# Reshaping a nanobody interface on a bacterial nucleotidyltransferase domain

The target is a bacterial polymerase beta nucleotidyltransferase domain-containing protein, and the binder is a nanobody. Every structure and binding effect described here was calculated; none was measured.

Target sequence: MPFGLPPKIIDAIQAYFKQYPEVECVKVYGSRAMGTEKPGSDIDLAIFSNQDKTILVGKILGELEELSTPYLFDVTDYAKIEHPPLKDHIDRVGKIIYKKK

Starting nanobody: QVQLVESGGGLVQAGGSLRLSCAASGYTDSITVMGWFRQAPGKEREGVAAMTSKRGRTLYADSVKGRFTISRDKGKNTVYLQMDSLKPEDTATYYCAAQLRGSPKLTYSHWGQGTQVTVSS

This is the structural model for those sequences.
Amino acid sequence: MPFGLPPKIIDAIQAYFKQYPEVECVKVYGSRAMGTEKPGSDIDLAIFSNQDKTILVGKILGELEELSTPYLFDVTDYAKIEHPPLKDHIDRVGKIIYKKK
Amino acid sequence: QVQLVESGGGLVQAGGSLRLSCAASGYTDSITVMGWFRQAPGKEREGVAAMTSKRGRTLYADSVKGRFTISRDKGKNTVYLQMDSLKPEDTATYYCAAQLRGSPKLTYSHWGQGTQVTVSS
């Protein structure tokens, strides 16, 4: 299973982001990207936007919580990361879960 | 319809504290997140803090972490922003914002009128 997630959870995440043209891609990072996850591990998402850079992470997190899944999400706007170790981690291990067609 | 009303702004000396309130009314069951934004003259509006409706997860701008705290009442229709250790750089108009379930844009759809916070040195 990709990212240690059931296919229907992956599908729900992709369908959620498909509704937003501003989102160019979304990468999973953290344990689920490295294959070290536990069943209860968070789903860590980095959002990559187009030139319109105002991504409201709070809106995304609030709406992802409505998906009726047992998983906790962590959402980061890649363009606004100011913490170099986090940005480096995402660059090294991040794997695409959603890409705009 | 959702309406947002802010209160609690004012003039305070550096190092002081203020508590902002935002009361939501109308079809509040549709709200997925409430948050605070601020805008200083000549600057872009920036996010300050947010709280998700379902799980109560909190998010903060780096510039306010450790100094500002977002919270809500039991009914989840009022959010508060406790602002401690205020600096002159925190001077701005503070806006409450909410997003409704199913909104098609990655911007908040509902905004309060704003409340002024002025921090003097």
């Amino acid at each position: 299973m990709p990212f240690g997630l059931p296919p229907k959870i992956i599908d729900a995440i992709q369908a959620y982001f498909k509704q937003y043209p501003e989102v160019e891609c979304v990468k999973v990072y953290g344990s689920r990207a490295m294959g070290t996850e536990k069943p209860g591990s968070d789903i860590d998402l980095a959002i990559f936007s187009n030139q319109d850079k105002t991504i409201l992470v709070g809106k995304i997190l609030g709406e992802l919580e409505e998906l009726s899944t047992p998983y906790l999400f962590d959402v980061t706007d890649y363009a606004k990361i100011e913490h170099p170790p986090l940005k480096d981690h995402i660059d090294r291990v991040g794997k695409i879960i959603y890409k705009k067609k | 319809q959702v309406q947002l009303v802010e209160s609690g702004g004012g003039l305070v000396q550096a190092g002081g504290s203020l508590r902002l309130s935002c009361a939501a009314s109308g079809y509040t069951d549709s709200i997925t997140v409430m948050g605070w934004f601020r805008q200083a003259p000549g600057k872009e509006r920036e996010g300050v803090a947010a709280m998700t409706s379902k799980r109560g997860r909190t998010l903060y701008a780096d510039s306010v972490k450790g100094r500002f705290t977002i919270s809500r009442d039991k009914g989840k229709n009022t959010v508060y922003l406790q602002m401690d250790s205020l600096k002159p750089e925190d001077t701005a108009t503070y806006y409450c914002a909410a997003q409704l379930r199913g909104s098609p844009k990655l911007t908040y759809s509902h905004w309060g009128q704003g409340t002024q916070v002025t921090v003097s040195s």

Residues are numbered sequentially along each chain.

The starting nanobody sat against a target surface of mixed character. One part was acidic, with Glu63, Glu65 and Glu66 on a helix. Another was greasy, built from Leu56, Ile60 and Leu61, and Lys59 lay between the nanobody's loops. In CDR2, Thr52 and Arg55 bonded to the target's Glu65, while Arg57 reached the backbone of Phe73. In CDR3, Arg101 formed a salt bridge with Glu66, and Leu106 nestled among Tyr20, Glu22, Lys59 and Ile60. From CDR1, Val33 touched Gly58 and Lys59.

Each step below tried one or two substitutions on the baseline, meaning the best design so far. A substitution was carried forward only if the predictions favored it over that baseline.

## Step 1. Tyrosine in place of Ser103, histidine in place of Leu106

These two CDR3 substitutions left predicted affinity about where it was, so the starting design remained the baseline. Ser103 had made backbone hydrogen bonds to the target's Tyr20 and Lys59; Tyr103 only grazed Lys59. His106 kept just faint contact with Glu22, Leu56 and Lys59. Binder Tyr108 gained a hydrogen bond to the backbone of Lys59, which may have offset some of the losses.

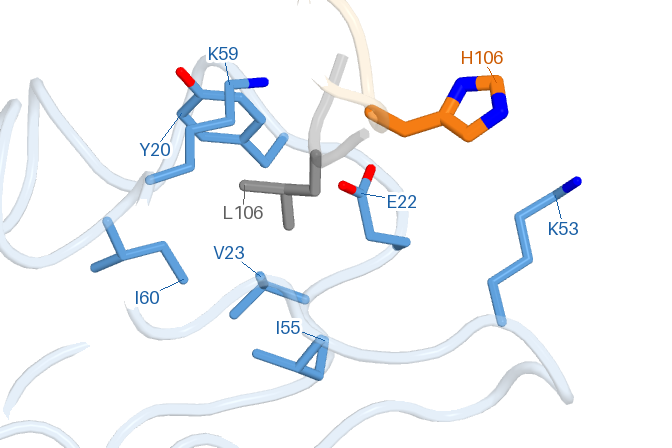
Histidine in place of binder Leu106, with the old side chain in gray, the new one in orange and target residues, including Tyr20, Glu22 and Lys59, in blue. The close-ups each come from a single predicted structure, whose polar contacts are dashed; the description keeps to bonds found in a majority of the models.

## Step 2. Alanine in place of Leu59, isoleucine in place of Leu106

With one change in CDR2 and one in CDR3, the design was expected to be a weaker binder, and neither was kept. Leu59 had rested against the target's Val57 and Leu61, and Leu106 against Tyr20, Glu22, Lys59 and Ile60. The model could not place either new residue reliably. Alanine offers less greasy surface than leucine, a possible factor, but the pair cannot be untangled here.

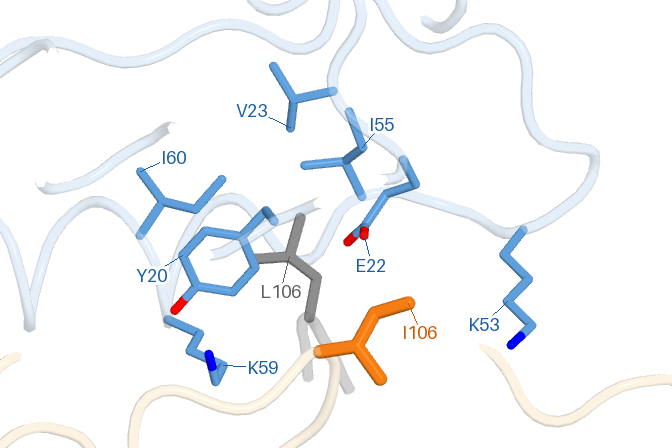
Isoleucine in place of binder Leu106, near the target's Tyr20, Glu22, Lys59 and Ile60.

## Step 3. Phenylalanine in place of Leu59

Predicted affinity fell with this single CDR2 substitution, and the baseline stood. Phe59 still met the target's Val57 but lost Leu61. In CDR3, Ser103 lost its backbone hydrogen bond to Lys59, and Leu106 lost its contact with the same residue. The larger aromatic ring probably fitted this spot less well than leucine.

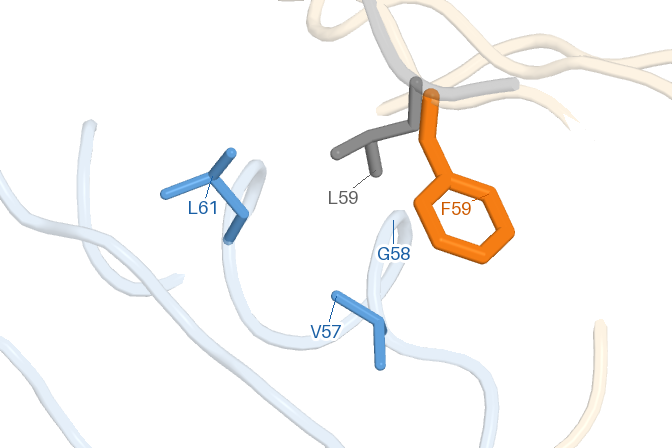
Phenylalanine in place of binder Leu59, near the target's Val57, Gly58 and Leu61.

## Step 4. Alanine in place of Gln99

This CDR3 substitution was expected to help by a large margin, so Ala99 was carried forward into a new baseline. Gln99 had lain against the target's Lys59, and the much smaller alanine still did. The gains appeared next door: Gly102 formed a backbone hydrogen bond to Glu63, and the Ser103 side chain formed one to Lys59. Removing a bulky polar side chain may have let the loop settle closer.

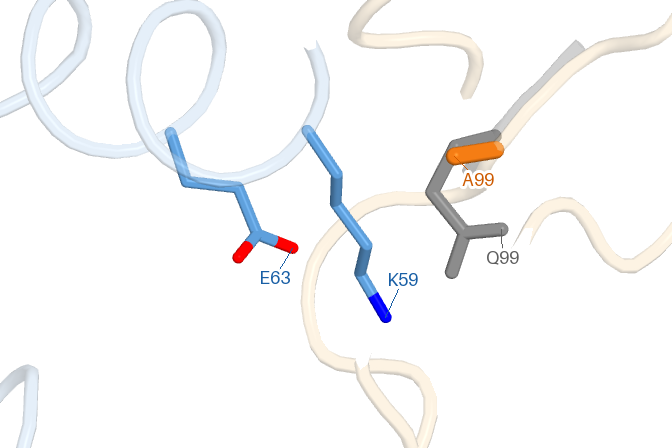
Alanine in place of binder Gln99, near the target's Lys59 and Glu63.

## Step 5. Lysine in place of Arg57

Little changed in the prediction: this CDR2 substitution scored no clear gain or loss, and Arg57 stayed. The arginine side chain had bonded to the backbone of the target's Phe73. Lysine made the same bond and also touched Leu61. Both side chains are long and positively charged, which probably explains why one could stand in for the other.

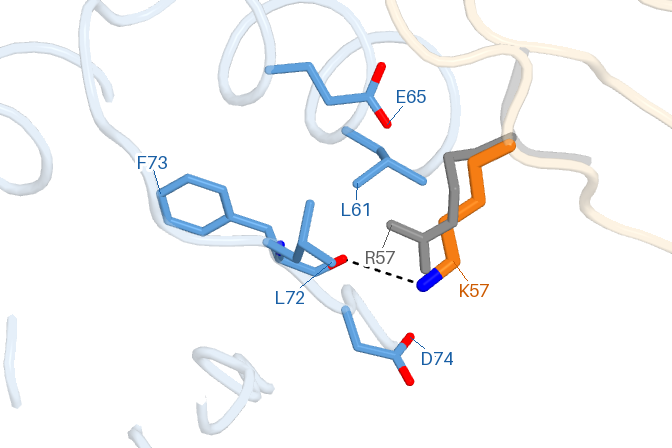
Lysine in place of binder Arg57, near the target's Leu61, Glu65, Phe73 and Asp74.

## Step 6. Tyrosine in place of Thr52, asparagine in place of Arg101

Predicted affinity dropped sharply with this pair, one in CDR2 and one in CDR3, and neither was retained. Thr52 had bonded to the target's Glu65 while touching Leu61 and Gly62, and Arg101 had held a salt bridge with Glu66. Neither replacement could be placed with confidence. Asparagine is uncharged, so it could not have restored that salt bridge, though how much each substitution contributed is unknown.

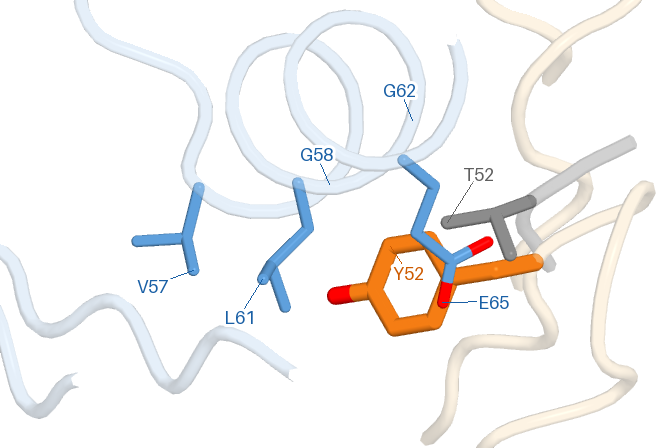
Tyrosine in place of binder Thr52, near the target's Gly58, Leu61, Gly62 and Glu65.

## Step 7. Methionine in place of Leu59, phenylalanine in place of Tyr108

The modelled binding of this CDR2 and CDR3 pair was level with the baseline, which was left unchanged. Leu59 had leaned on the target's Val57; Met59 shifted to Gly58 and Leu61. Tyr108 had touched Ile55, whereas Phe108 held no lasting contact. Methionine is greasy like leucine, so its new contacts may have balanced what was lost at 108.

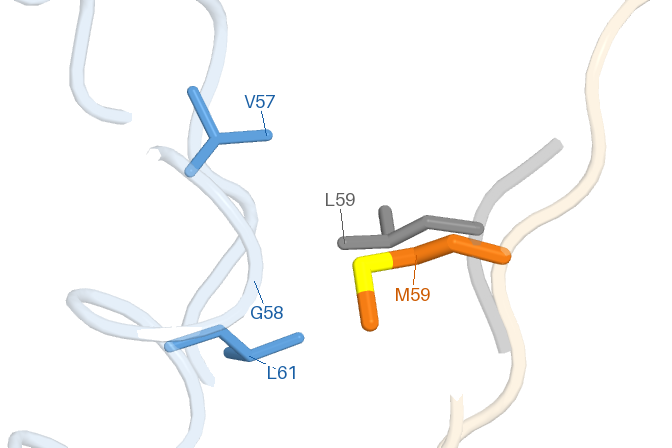
Methionine in place of binder Leu59, near the target's Val57, Gly58 and Leu61.

## Step 8. Arginine in place of Lys54, alanine in place of Leu100

Here too the prediction hardly moved, and neither the CDR2 nor the CDR3 substitution was adopted. Lys54 had lain along the target's Glu65 and Glu66. Arg54 did the same and added a hydrogen bond to the backbone of Glu65. At position 100, leucine had only brushed Lys59 and Glu63, and alanine only brushed Glu63. Keeping a positive charge beside two glutamates probably preserved the CDR2 contact.

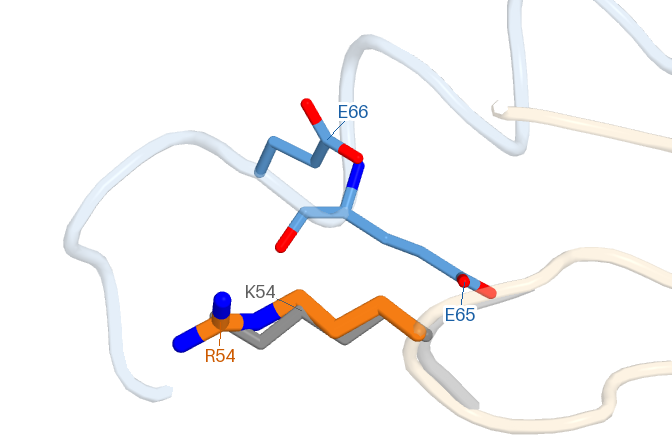
Arginine in place of binder Lys54, near the target's Glu65 and Glu66.

## Step 9. Aspartate in place of Arg57, histidine in place of Leu106

This pair, split between CDR2 and CDR3, was expected to be a far weaker binder, so the baseline was kept. Arg57 had bonded to the backbone of the target's Phe73. Leu106 had covered Tyr20, Glu22, Leu56, Lys59 and Ile60, with a backbone hydrogen bond to Glu22. The model was sure of neither new side chain's position. Aspartate reverses the charge beside an acidic stretch of target, a likely handicap, but histidine's share cannot be separated.

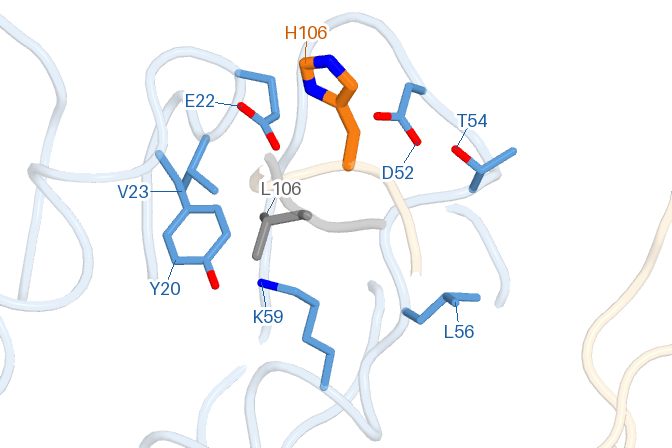
Histidine in place of binder Leu106, near the target's Tyr20, Glu22, Leu56 and Lys59.

## Step 10. Proline in place of Val33

In CDR1, this substitution was expected to hurt, and Val33 was retained. The contacts do not show why: valine and proline both rested on the target's Gly58 and Lys59. Proline is more rigid than valine and may have strained the loop, but that is only a guess.

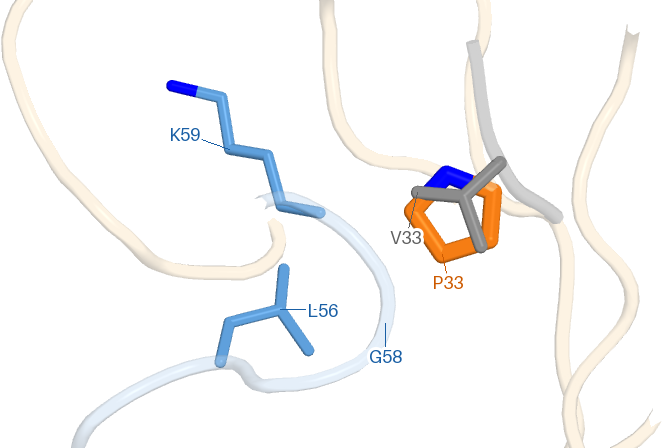
Proline in place of binder Val33, near the target's Leu56, Gly58 and Lys59.

## Step 11. Leucine in place of Thr52

Predicted affinity fell with this CDR2 substitution, and threonine kept its place. Thr52 had touched the target's Leu61, Gly62 and Glu65 and bonded to Glu65. Leu52 held on to Leu61 and Gly62 and added Gly58, but lost Glu65 altogether. Neighboring Lys54 and Arg55 also lost contacts with Glu65. Leucine has no polar group in its side chain, so it could not replace threonine's hydrogen bond.

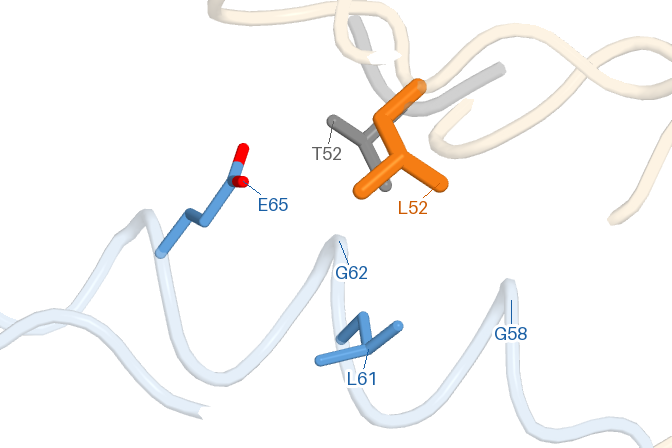
Leucine in place of binder Thr52, near the target's Gly58, Leu61, Gly62 and Glu65.

## Step 12. Isoleucine in place of Leu106

Tested alone in CDR3, isoleucine was expected to make a weaker binder, and Leu106 remained. Most contacts survived: Ile106 still met the target's Tyr20, Glu22, Leu56 and Ile60, kept the backbone bond to Glu22, and gained a backbone-to-backbone bond with Leu56. What disappeared was contact with Lys59. The two side chains are equally greasy but differently shaped, so shape probably mattered.

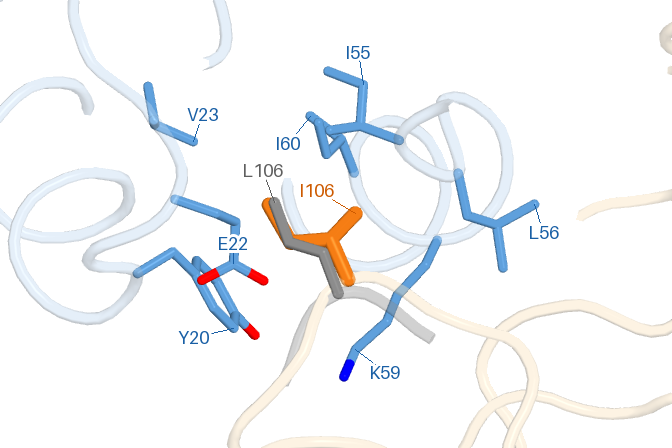
Isoleucine in place of binder Leu106, near the target's Tyr20, Glu22, Leu56, Lys59 and Ile60.

## Step 13. Tyrosine in place of Leu100, threonine in place of Leu106

These CDR3 substitutions together lowered predicted affinity, and both were dropped. Tyr100, like the leucine before it, made only marginal contact. Thr106 kept the target's Glu22 but lost Tyr20, Leu56, Lys59 and Ile60. The Ser103 side chain also lost its bond to Lys59, despite small gains by Thr32 and Phe37. Threonine is smaller and more polar than leucine, which may explain the thinner contact at 106.

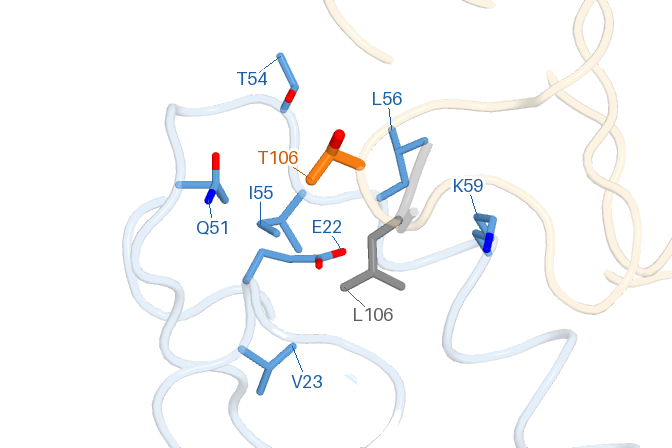
Threonine in place of binder Leu106, near the target's Glu22, Leu56 and Lys59.

## Step 14. Asparagine in place of Leu106, arginine in place of Tyr108

The model predicted a much weaker binder from this CDR3 pair, and the baseline carried on unaltered. Asn106 merely skimmed the target's Tyr20 and Glu22, and Arg108 lost the contact Tyr108 had made with Ile55. Backbone bonds from Gly102 to Glu63, and from Ser103 and Lys105 to Lys59, vanished. New bonds from Arg55 and Pro104 did not make up for this. Polar and charged side chains probably suit this greasy area poorly, though the two effects remain mixed.

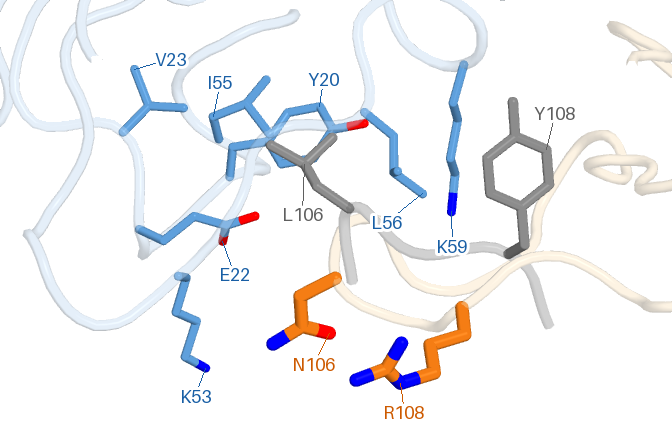
Asparagine in place of binder Leu106 and arginine in place of Tyr108, near the target's Tyr20, Glu22, Ile55 and Lys59.

## Step 15. Methionine in place of Val33, asparagine in place of Lys105

Changing CDR1 and CDR3 together was expected to hurt, so neither substitution was taken up. Met33 stayed against the target's Gly58 but lost Lys59. Asn105 gave up the backbone bond to Lys59 that Lys105 had made, although Leu100 gained one. Leu59 also drew away from Val57. The contacts fit a loosened hold around Lys59 but do not show which substitution caused it.

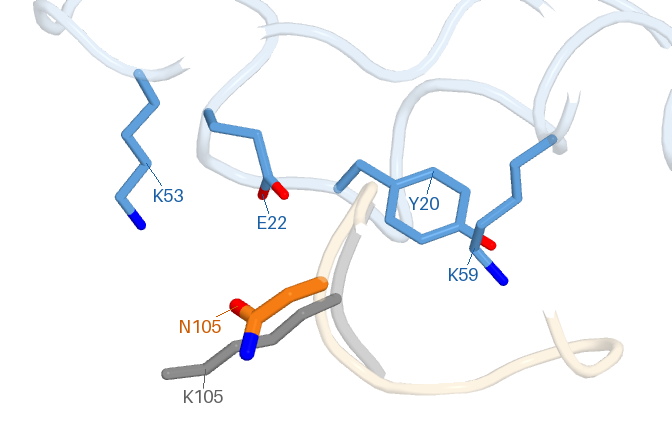
Asparagine in place of binder Lys105, near the target's Tyr20, Glu22 and Lys59.

## Step 16. Lysine in place of Arg57, isoleucine in place of Leu106

Together, these CDR2 and CDR3 substitutions were expected to weaken binding, and neither was kept. Lys57 looked sound: it bonded to the backbone of the target's Phe73, touched Leu61 and formed a salt bridge with Asp74. Ile106 held Glu22 and its greasy neighbors but again lost Lys59. Since lysine alone had been neutral and isoleucine alone unfavorable, the isoleucine is the likelier burden.

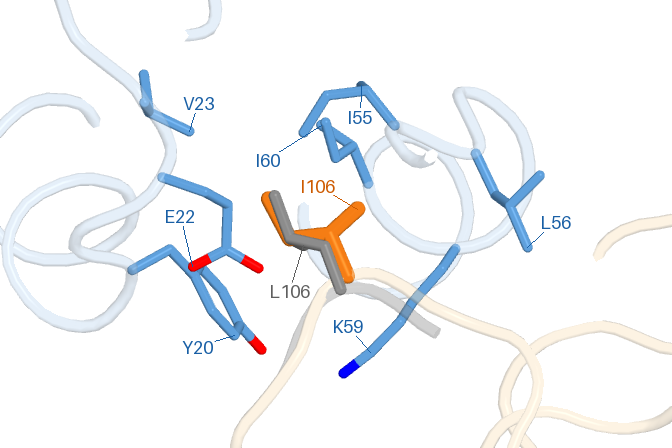
Isoleucine in place of binder Leu106, near the target's Tyr20, Glu22, Leu56, Lys59 and Ile60.

## Step 17. Arginine in place of Lys105

This CDR3 substitution made no meaningful difference to predicted affinity, and Lys105 stayed. Either residue made a backbone hydrogen bond to the target's Lys59. That bond does not come from the side chain, and the charge was unchanged, so a neutral result is unsurprising.

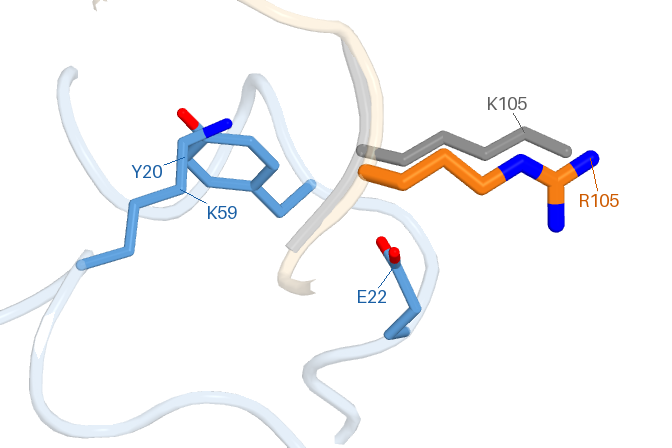
Arginine in place of binder Lys105, near the target's Tyr20, Glu22 and Lys59.

## Step 18. Isoleucine in place of Thr32, leucine in place of Val33

With both of these CDR1 substitutions, the design was expected to be a stronger binder, and both were carried forward into a new baseline. Thr32 had touched the target's Glu63; Ile32 covered Lys59 as well. Leu33 exchanged Val33's contact with Lys59 for one with Leu56, while keeping Gly58. Leu59 lost Val57. The added greasy surface probably helped, but the pair was not tested apart.

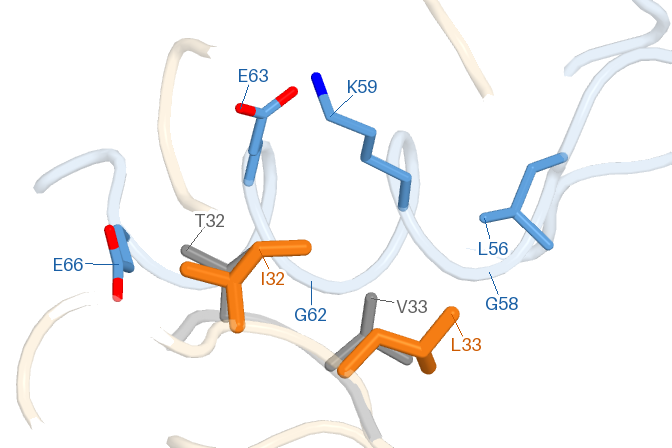
Isoleucine in place of binder Thr32 and leucine in place of Val33, near the target's Leu56, Gly58, Lys59 and Glu63.

## Step 19. Glutamine in place of Thr52

Predicted affinity fell steeply with this CDR2 substitution, and Thr52 was kept. The glutamine side chain bonded to the backbone of the target's Gly58 and still touched Leu61, but lost Gly62 and Glu65. Lys54 and Arg55 lost contacts with Glu65 too, although Arg57 gained a salt bridge there. Glutamine is polar but longer than threonine, so size probably counted as well as polarity.

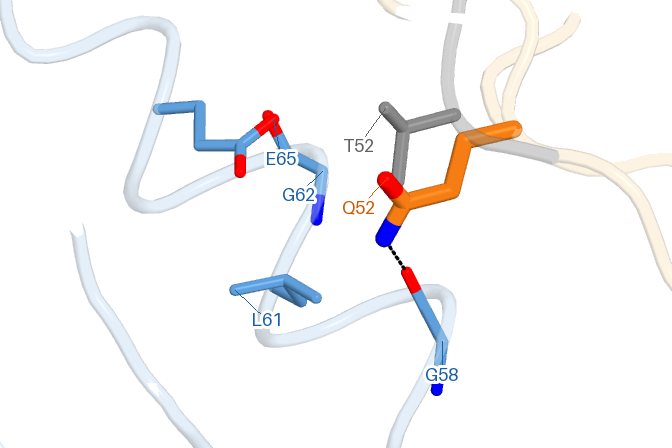
Glutamine in place of binder Thr52, near the target's Gly58, Leu61, Gly62 and Glu65.

## The final design

The best design carried three substitutions: alanine in place of Gln99, isoleucine in place of Thr32 and leucine in place of Val33. It was predicted to bind far more strongly than the starting nanobody.

Final nanobody: QVQLVESGGGLVQAGGSLRLSCAASGYTDSIILMGWFRQAPGKEREGVAAMTSKRGRTLYADSVKGRFTISRDKGKNTVYLQMDSLKPEDTATYYCAAALRGSPKLTYSHWGQGTQVTVSS

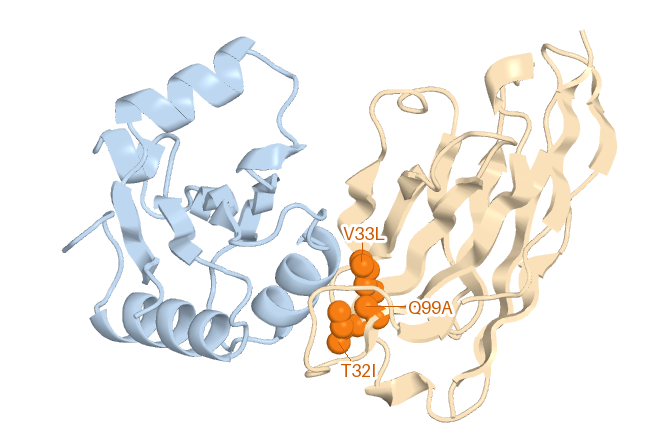
The whole final complex, with the target in pale blue, the nanobody in pale orange and the side chains that differ from the start as orange spheres.

## What this target wants from a binder

The predictions favor a small, polar threonine at 52, beside Glu65. Leucine and glutamine each looked worse there, and tyrosine failed as part of a pair.

At 106, they favor leucine among Tyr20, Glu22, Leu56, Lys59 and Ile60. Isoleucine was worse even alone. Threonine and asparagine appeared only in weaker pairs, while histidine appeared in one neutral pair and one much weaker one.

Small alanine is favored at 99, where it brought the largest single gain. In CDR1, greasy isoleucine at 32 and leucine at 33 are favored together; proline at 33 is not.

Positive charge suits the acidic side of the target. Lysine could replace arginine at 57, and arginine could replace lysine at 105 without clear cost; arginine at 54 was also tolerated in a pair. Losing the charge at 101 or reversing it at 57 coincided with steep predicted losses, though each came with a second substitution.

At 59, leucine is the safer choice over phenylalanine, with methionine tolerated in a pair. At 108, an aromatic residue looks safer than arginine, again on paired evidence only.

Above all, the predictions warn against trading the bond to Glu65 for bulk or grease, and against disturbing the snug leucine at 106.